A leucine just past a proline, where a loop gives way to a helix, marked the binding site on this target, a STAS/SEC14 domain-containing protein from Archangium. Nearby lay a helical face rich in nonpolar side chains.

Target sequence: MILFEDTLWPLLHLKFVGEHTPAQYEEYLTRLEKSLRRPEPCLVIIDTNVAQSVPLSHCRRQAEWCREHEALVREKVLGVAFVVNSTLARLSLNVVVQLAPMPVPYTFVSHARAAAEWAAERFSDRGLLQPSVRVRQHFGLRPVTVAAAAPWQRPVPG

The 64-residue starting minibinder: SGKYMDLSKEEFVRKGRELAAEGRFEELAELLADYVVKYPGDEEVYEQALEAIERIYEYQRRNR

The predicted pose of the binder on its target:
């Protein structure tokens, strides 16, 4: 089962639960394309913490899909955070991203909260302050400081 | 983990075969992770790693 959690859109949290048939994976890719065609650019969390496996055939299909949709991905995806706590899943994903380089920034983290923090930073860096605030509130993260948002107020070095 | 970073390519392959034959698949995954980190951009290393990973998944599927 692949869950699309978009209640914090433009944060898209994709949860891969258990095992997935090829048909379920193709349905996921169709739904992903539809999500990326929404007006707002988004930050994607790919969460594999409750996945039974990360099959290489699905990883290859995702990489192929990203190549076929490279312009859409570059325009709409601000970054990708992989939530991985399985050694085998992390290895699979690392090998795939080396063979098919990501056109957008990405990171690997062990928990969804760390992925959310990375996402909130990316939102702030791109001037998407409301999404950053909502994500931080939802995940109980530190708020953005005013000093970081106002460079003329930086502390004097020394 | 970095546990296997001192191995040569030949030692990686030999150790990988040993771990697979002994059914030590968690250690095999750690070995493969070090292998791909030590030889970045090496297509032969990456393909060897992918093949080993697929065999681990096949084993897990048959034994659950």
């Amino acid at each position: 089962m692949i869950l699309f959690e978009d209640t914090l859109w433009p944060l898209l949290h994709l949860k891969f639960v258990g095992e997935h048939t090829p048909a379920q994976y193709e349905e996921y890719l169709t739904r992903l394309e539809k999500s990326l065609r929404r007006p707002e650019p988004c930050l994607v969390i790919i969460d594999t913490n409750v996945a039974q496996s990360v099959p290489l055939s699905h990883c290859r299909r995702q990489a192929e899909w990203c190549r076929e949709h490279e312009a859409l991905v570059r325009e709409k995806v601000l970054g990708v955070a992989f939530v991985v706590n399985s050694t085998l899943a992390r290895l699979s994903l690392n090998v795939v991203v080396q063979l098919a380089p990501m056109p957008v920034p990405y990171t690997f983290v062990s928990h969804a909260r760390a992925a959310a923090e990375w996402a909130a930073e990316r939102f702030s860096d791109r001037g998407l302050l409301q999404p950053s605030v909502r994500v931080r509130q939802h995940f109980g993260l530190r708020p953005v400081t005013v000093a970081a948002a106002a460079p003329w107020q930086r502390p004097v070095p020394g | 983990s970095g546990k296997y970073m001192d191995l040569s390519k030949e030692e990686f392959v030999r150790k990988g075969r040993e771990l697979a034959a002994e059914g030590r698949f968690e250690e095999l995954a750690e070995l493969l992770a070090d292998y791909v980190v030590k030889y970045p951009g090496d297509e032969e290393v990456y393909e060897q790693a992918l093949e080993a990973i697929e065999r681990i998944y096949e084993y897990q599927r048959r034994n659950r």

Nothing was measured at the bench; all structures and outcomes here were computed predictions. At the start, binder helix 3 lay across that leucine, target L56, and target L88, L91, V95 and L99, while helix 2 met target T87 and L91. Every substitution below was made in the binder, on the best design so far, which I call the working design.

I53→V shortened a helix 3 residue that touched target L56, L88 and L91. The predicted interaction with the target was essentially unaffected, and isoleucine stayed. Valine kept target L88 and L91 but lost L56. New contacts elsewhere, including a salt bridge from binder E47 to target R60, may have compensated.

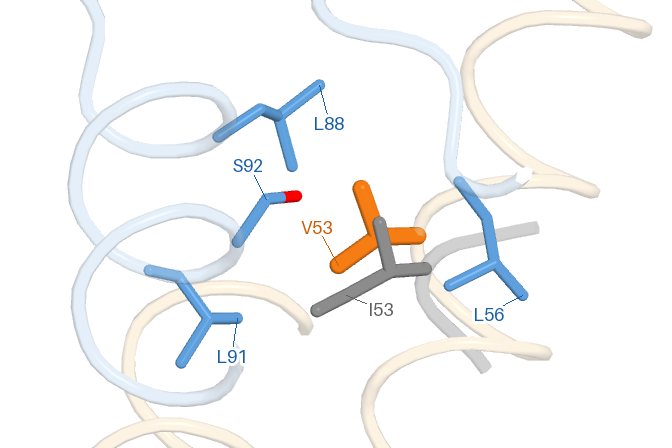
I53→V, with the old side chain in gray, the new one in orange, and target L56, L88, L91 and S92 in blue. Throughout, dashed lines are the polar contacts of just the one model drawn; the text follows the consensus of the predictions, so the two can differ.

A29→V enlarged a helix 2 alanine that rested against target T87. Modelled binding improved greatly, and this variant became the working design. Valine reached target L88 as well as T87, so its extra methyl groups probably filled space that alanine had left open.

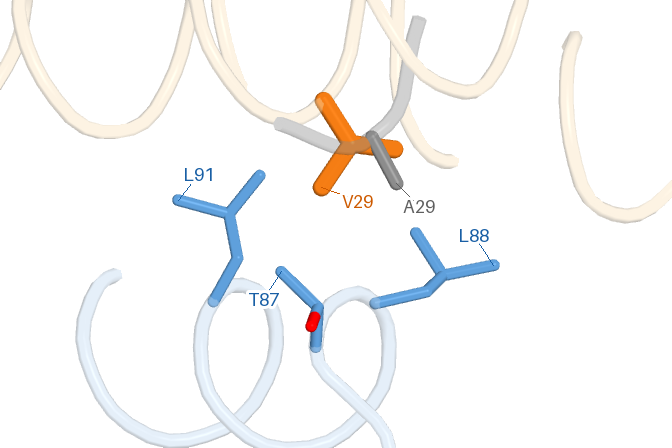
A29→V beside target T87, L88 and L91.

L50→V trimmed a helix 3 leucine spanning target L56, V95 and L99. By the model's reckoning, the variant bound about as well as the working design, and it was not kept. Valine touched only target L56, which suggested that a nonpolar residue here could give up some reach cheaply.

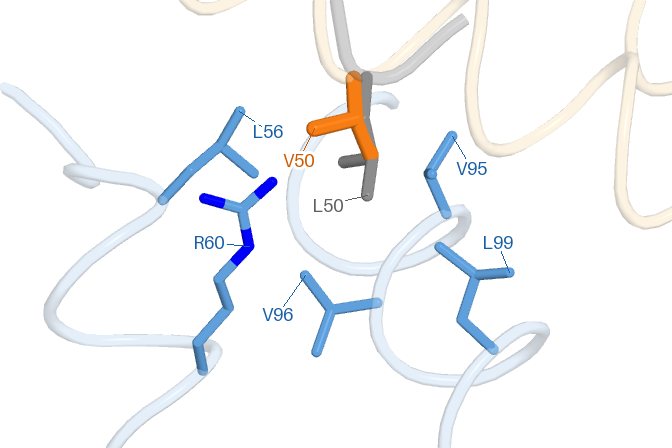
L50→V with target L56, R60, V95, V96 and L99.

E43→R reversed the charge of a helix 3 residue that only grazed target L99. With this substitution, the working design was outperformed in predicted binding, so R43 was carried forward. Both the arginine and binder E47 now lay against target L99. The gain plausibly came from covering that leucine, since R43 formed no salt bridge with the target.

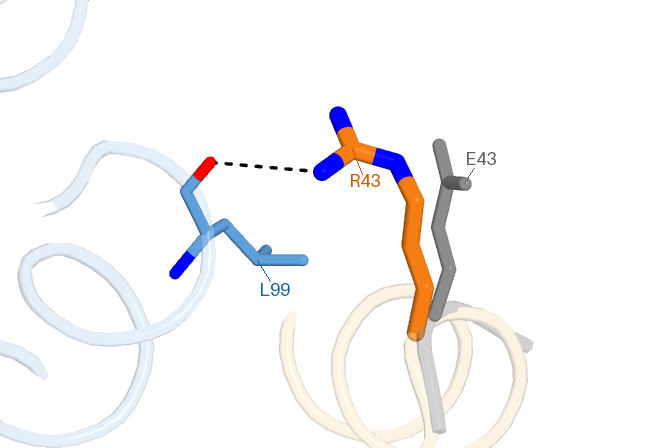
E43→R next to target L99.

V29→D put a carboxylate where valine had met target T87 and L88. Judged against the working design, the variant's computed hold was far looser. Aspartate paired with target R90 and touched target L91, but the surrounding contacts rearranged, and binder L32 came off that leucine. Apparently the salt bridge could not repay the cost of placing a charge in a nonpolar patch.

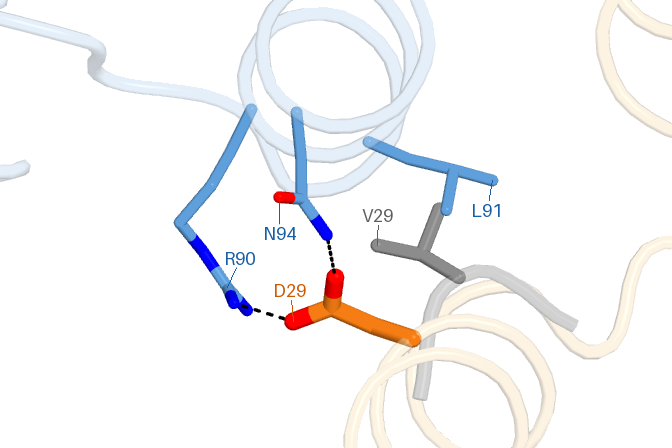
V29→D with target R90, L91 and N94, the old binder overlaid on the new pose.

D6→G + E18→A + Y57→E changed two residues with no lasting target contact, plus a helix 3 tyrosine that by then touched target S53, L56 and L88 and hydrogen-bonded to target S92. The predicted interaction benefited, and all three substitutions entered the working design. E57 sat against target P55 and L56 and hydrogen-bonded to the L56 backbone. Exposed amides at the start of a helix suit a carboxylate, making E57 a plausible contributor, though this variant could not apportion the credit.

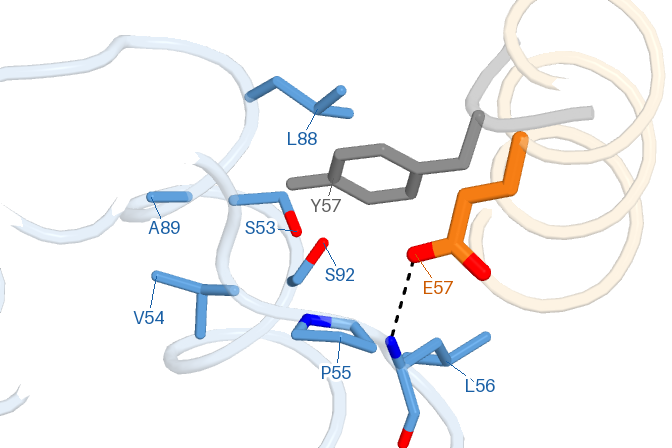
Y57→E among target S53, V54, P55, L56, L88 and S92.

V29→N + A33→H + Q60→Y replaced the valine on target T87 and L88, an alanine skimming target T87 and L91, and a glutamine just reaching target L88. Predicted binding deteriorated sharply. N29 hydrogen-bonded to target T87, H33 bonded to that residue's backbone and touched target R90 and L91, and Y60 leaned on target L88. Lost nonpolar packing or crowding along helix 2 may have outweighed these additions.

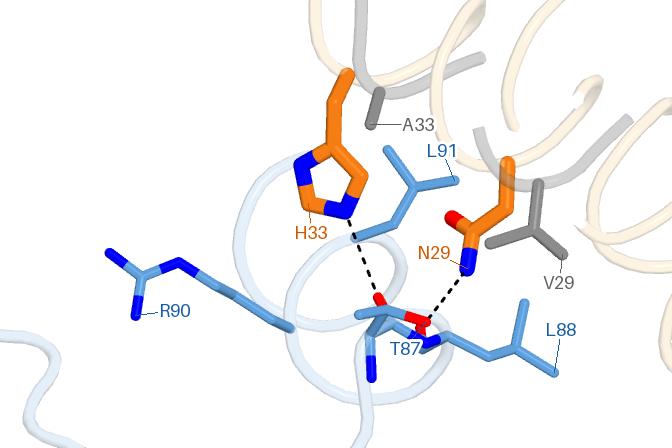
V29→N + A33→H facing target T87, L88, R90 and L91.

Q60→I changed only the helix 3 glutamine at the fringe of target L88. The model rated the variant about as good a binder as the working design, so glutamine remained. Isoleucine also merely brushed target L88, while binder I53 lost its contact there. Position 60 seemed too peripheral to profit from a nonpolar side chain.

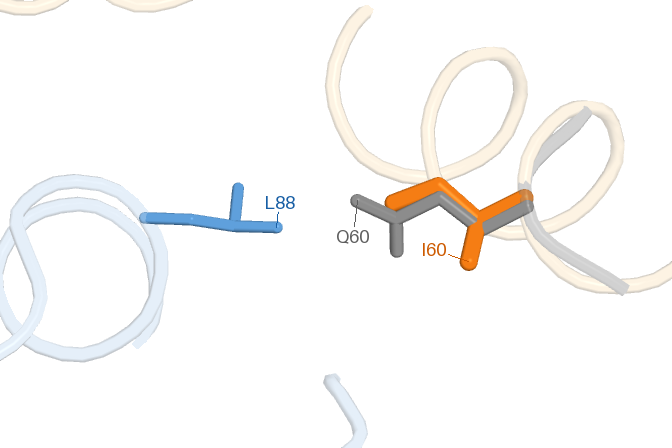
Q60→I near target L88.

Y46→H + E57→G + Q60→M altered the helix 3 tyrosine on target V95, Q98 and L99, the glutamate on target P55 and L56, and the glutamine near target L88. With these in place, the working design was predicted to be much the better binder. H46 kept the tyrosine's partners and M60 stayed marginal, but G57 made no steady contact. Losing the backbone hydrogen bond and putting glycine in a helix were likely costs, although neither was isolated.

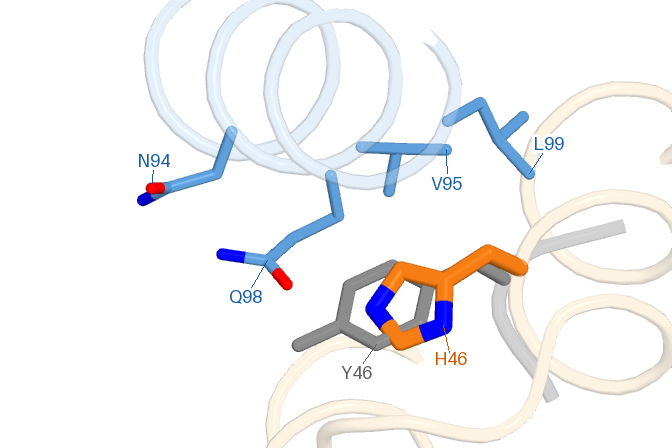
Y46→H with target N94, V95, Q98 and L99.

I53→E introduced a charge where isoleucine now lay among target L56, L88, L91 and V95. The variant's modelled grip was much looser than the working design's. Of those partners, glutamate kept only L56, reaching instead for the backbone of target S57 and a salt bridge with target R60. Given that valine was tolerated, this position appeared to need nonpolar character more than an exact size.

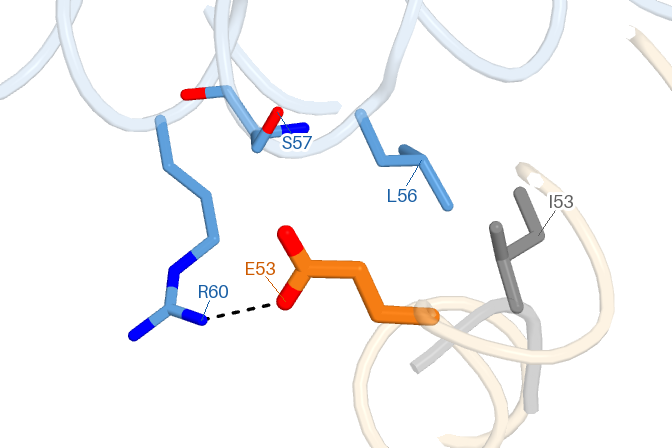
I53→E with target L56, S57 and R60, the old binder overlaid on the new pose.

E57→I replaced the glutamate that touched target P55 and bonded to the backbone of target L56. The computed interaction suffered. Isoleucine touched target S53 and L56, while binder I53 traded target L56 and L88 for S92. The missing hydrogen bond, which a hydrocarbon side chain cannot make, was a likely cause.

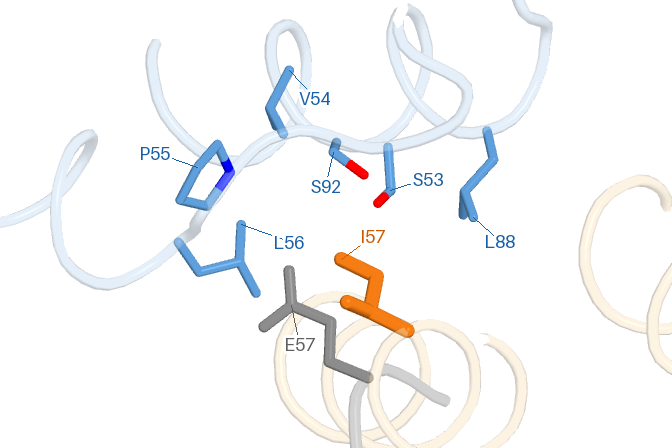
E57→I beside target S53, V54, P55, L56, L88 and S92.

V36→M + E57→F + R64→Y changed a helix 2 valine on target L91, the glutamate on target P55 and L56, and the terminal arginine paired with target E19. Modelled binding deteriorated badly. M36 extended from target L91 to N94 and V95, and F57 lay on target L56 and L88, but Y64 found no steady partner. The added packing probably failed to replace the hydrogen bond and salt bridge, though no one substitution could be blamed.

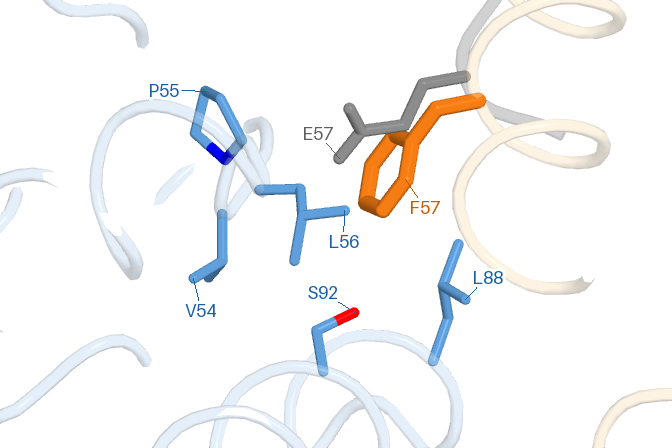
E57→F with target V54, P55, L56, L88 and S92.

V29→S + Y46→F + I56→M replaced the valine on target T87 and L88, the tyrosine on target V95, Q98 and L99, and a helix 3 isoleucine on target L88. By the model's reckoning, this was a weaker binder than the working design. F46 and M56 kept the same partners, whereas S29 only skimmed target L91 and binder L32 lost that leucine. This pointed to position 29 without proving it responsible.

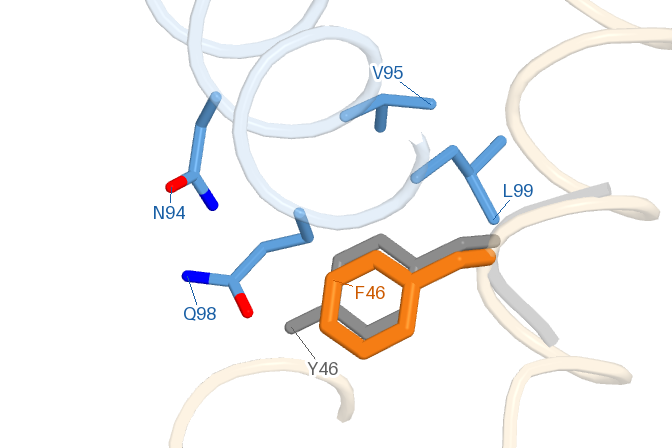
Y46→F against target N94, V95, Q98 and L99.

E57→V put a short, branched side chain in place of the glutamate on target P55 and L56. Judged against the working design, its predicted hold was looser. Valine reached only target S53, and binder I53 swapped target L88 for S92. As with isoleucine, the result fitted a useful role for the backbone hydrogen bond.

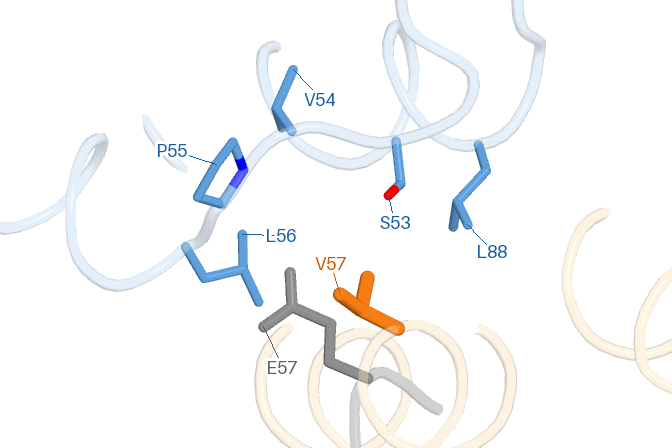
E57→V near target S53, V54, P55, L56 and L88.

L50→D replaced the leucine that now touched target L56, R60, V95 and L99. This substitution left the working design the far better binder in the prediction. The binder took a different pose, with D50 just grazing target T87. Unlike valine, aspartate would have buried a charge among nonpolar side chains, which probably disfavored the original arrangement.

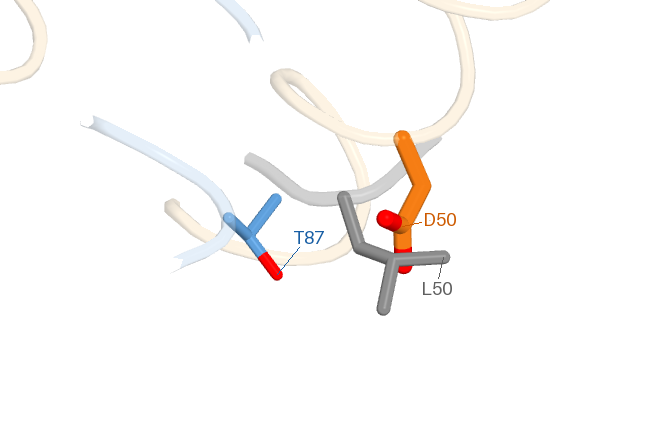
L50→D with target T87, the old binder overlaid on the new pose.

A33→V enlarged the helix 2 alanine that lightly touched target T87 and L91. The predicted interaction suffered heavily. The pose shifted, V33 had no lasting contact, binder E47 lost target L99, and binder I53 lost target L88. There may have been too little room for anything larger, which would also fit the variant containing H33.

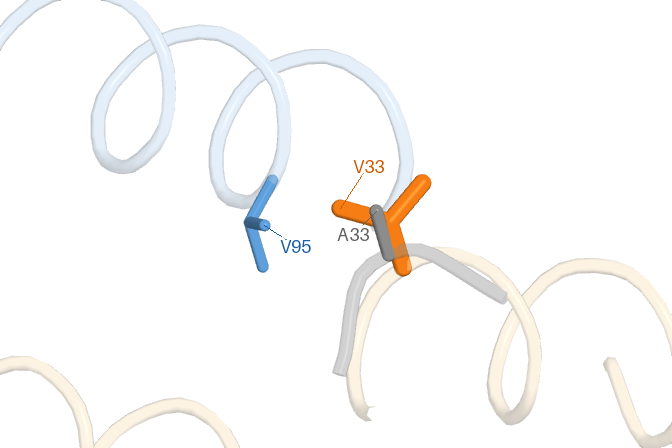
A33→V with target V95.

The best design overall carried D6→G + E18→A + A29→V + E43→R + Y57→E. It was predicted to bind far better than the start, and its interface was modelled with confidence.

Final sequence: SGKYMGLSKEEFVRKGRALAAEGRFEELVELLADYVVKYPGDREVYEQALEAIERIEEYQRRNR

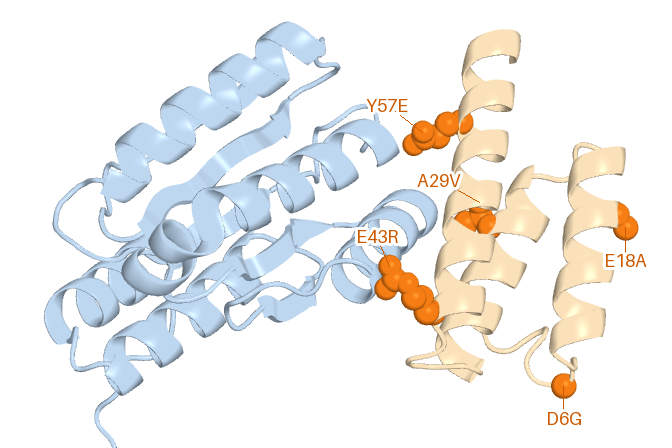
The final complex, with the target in pale blue, the binder in pale orange, and side chains that differ from the start as orange spheres.

For this target, the predictions favored a nonpolar center, with binder L50 and I53 covering target L56 and the face running from target L88 to L99. Valine was tolerated at either position, but an acid was very costly. On binder helix 2, they favored valine at 29 against target T87 and L88 and a small alanine at 33, with binder L32 and V36 resting on target L91.

Around that center, the favored design had arginine at 43 on target L99, an aromatic ring at 46 over target V95, Q98 and L99, isoleucine at 56 on target L88, and glutamate at 57 bonding to the backbone of target L56. Salt bridges joined binder E54 to target R60 and binder R64 to target E19, though neither was tested alone. The predictions argued against acids at 29, 50 and 53, extra bulk at 33, and nonpolar replacements for E57, even when these brought new contacts.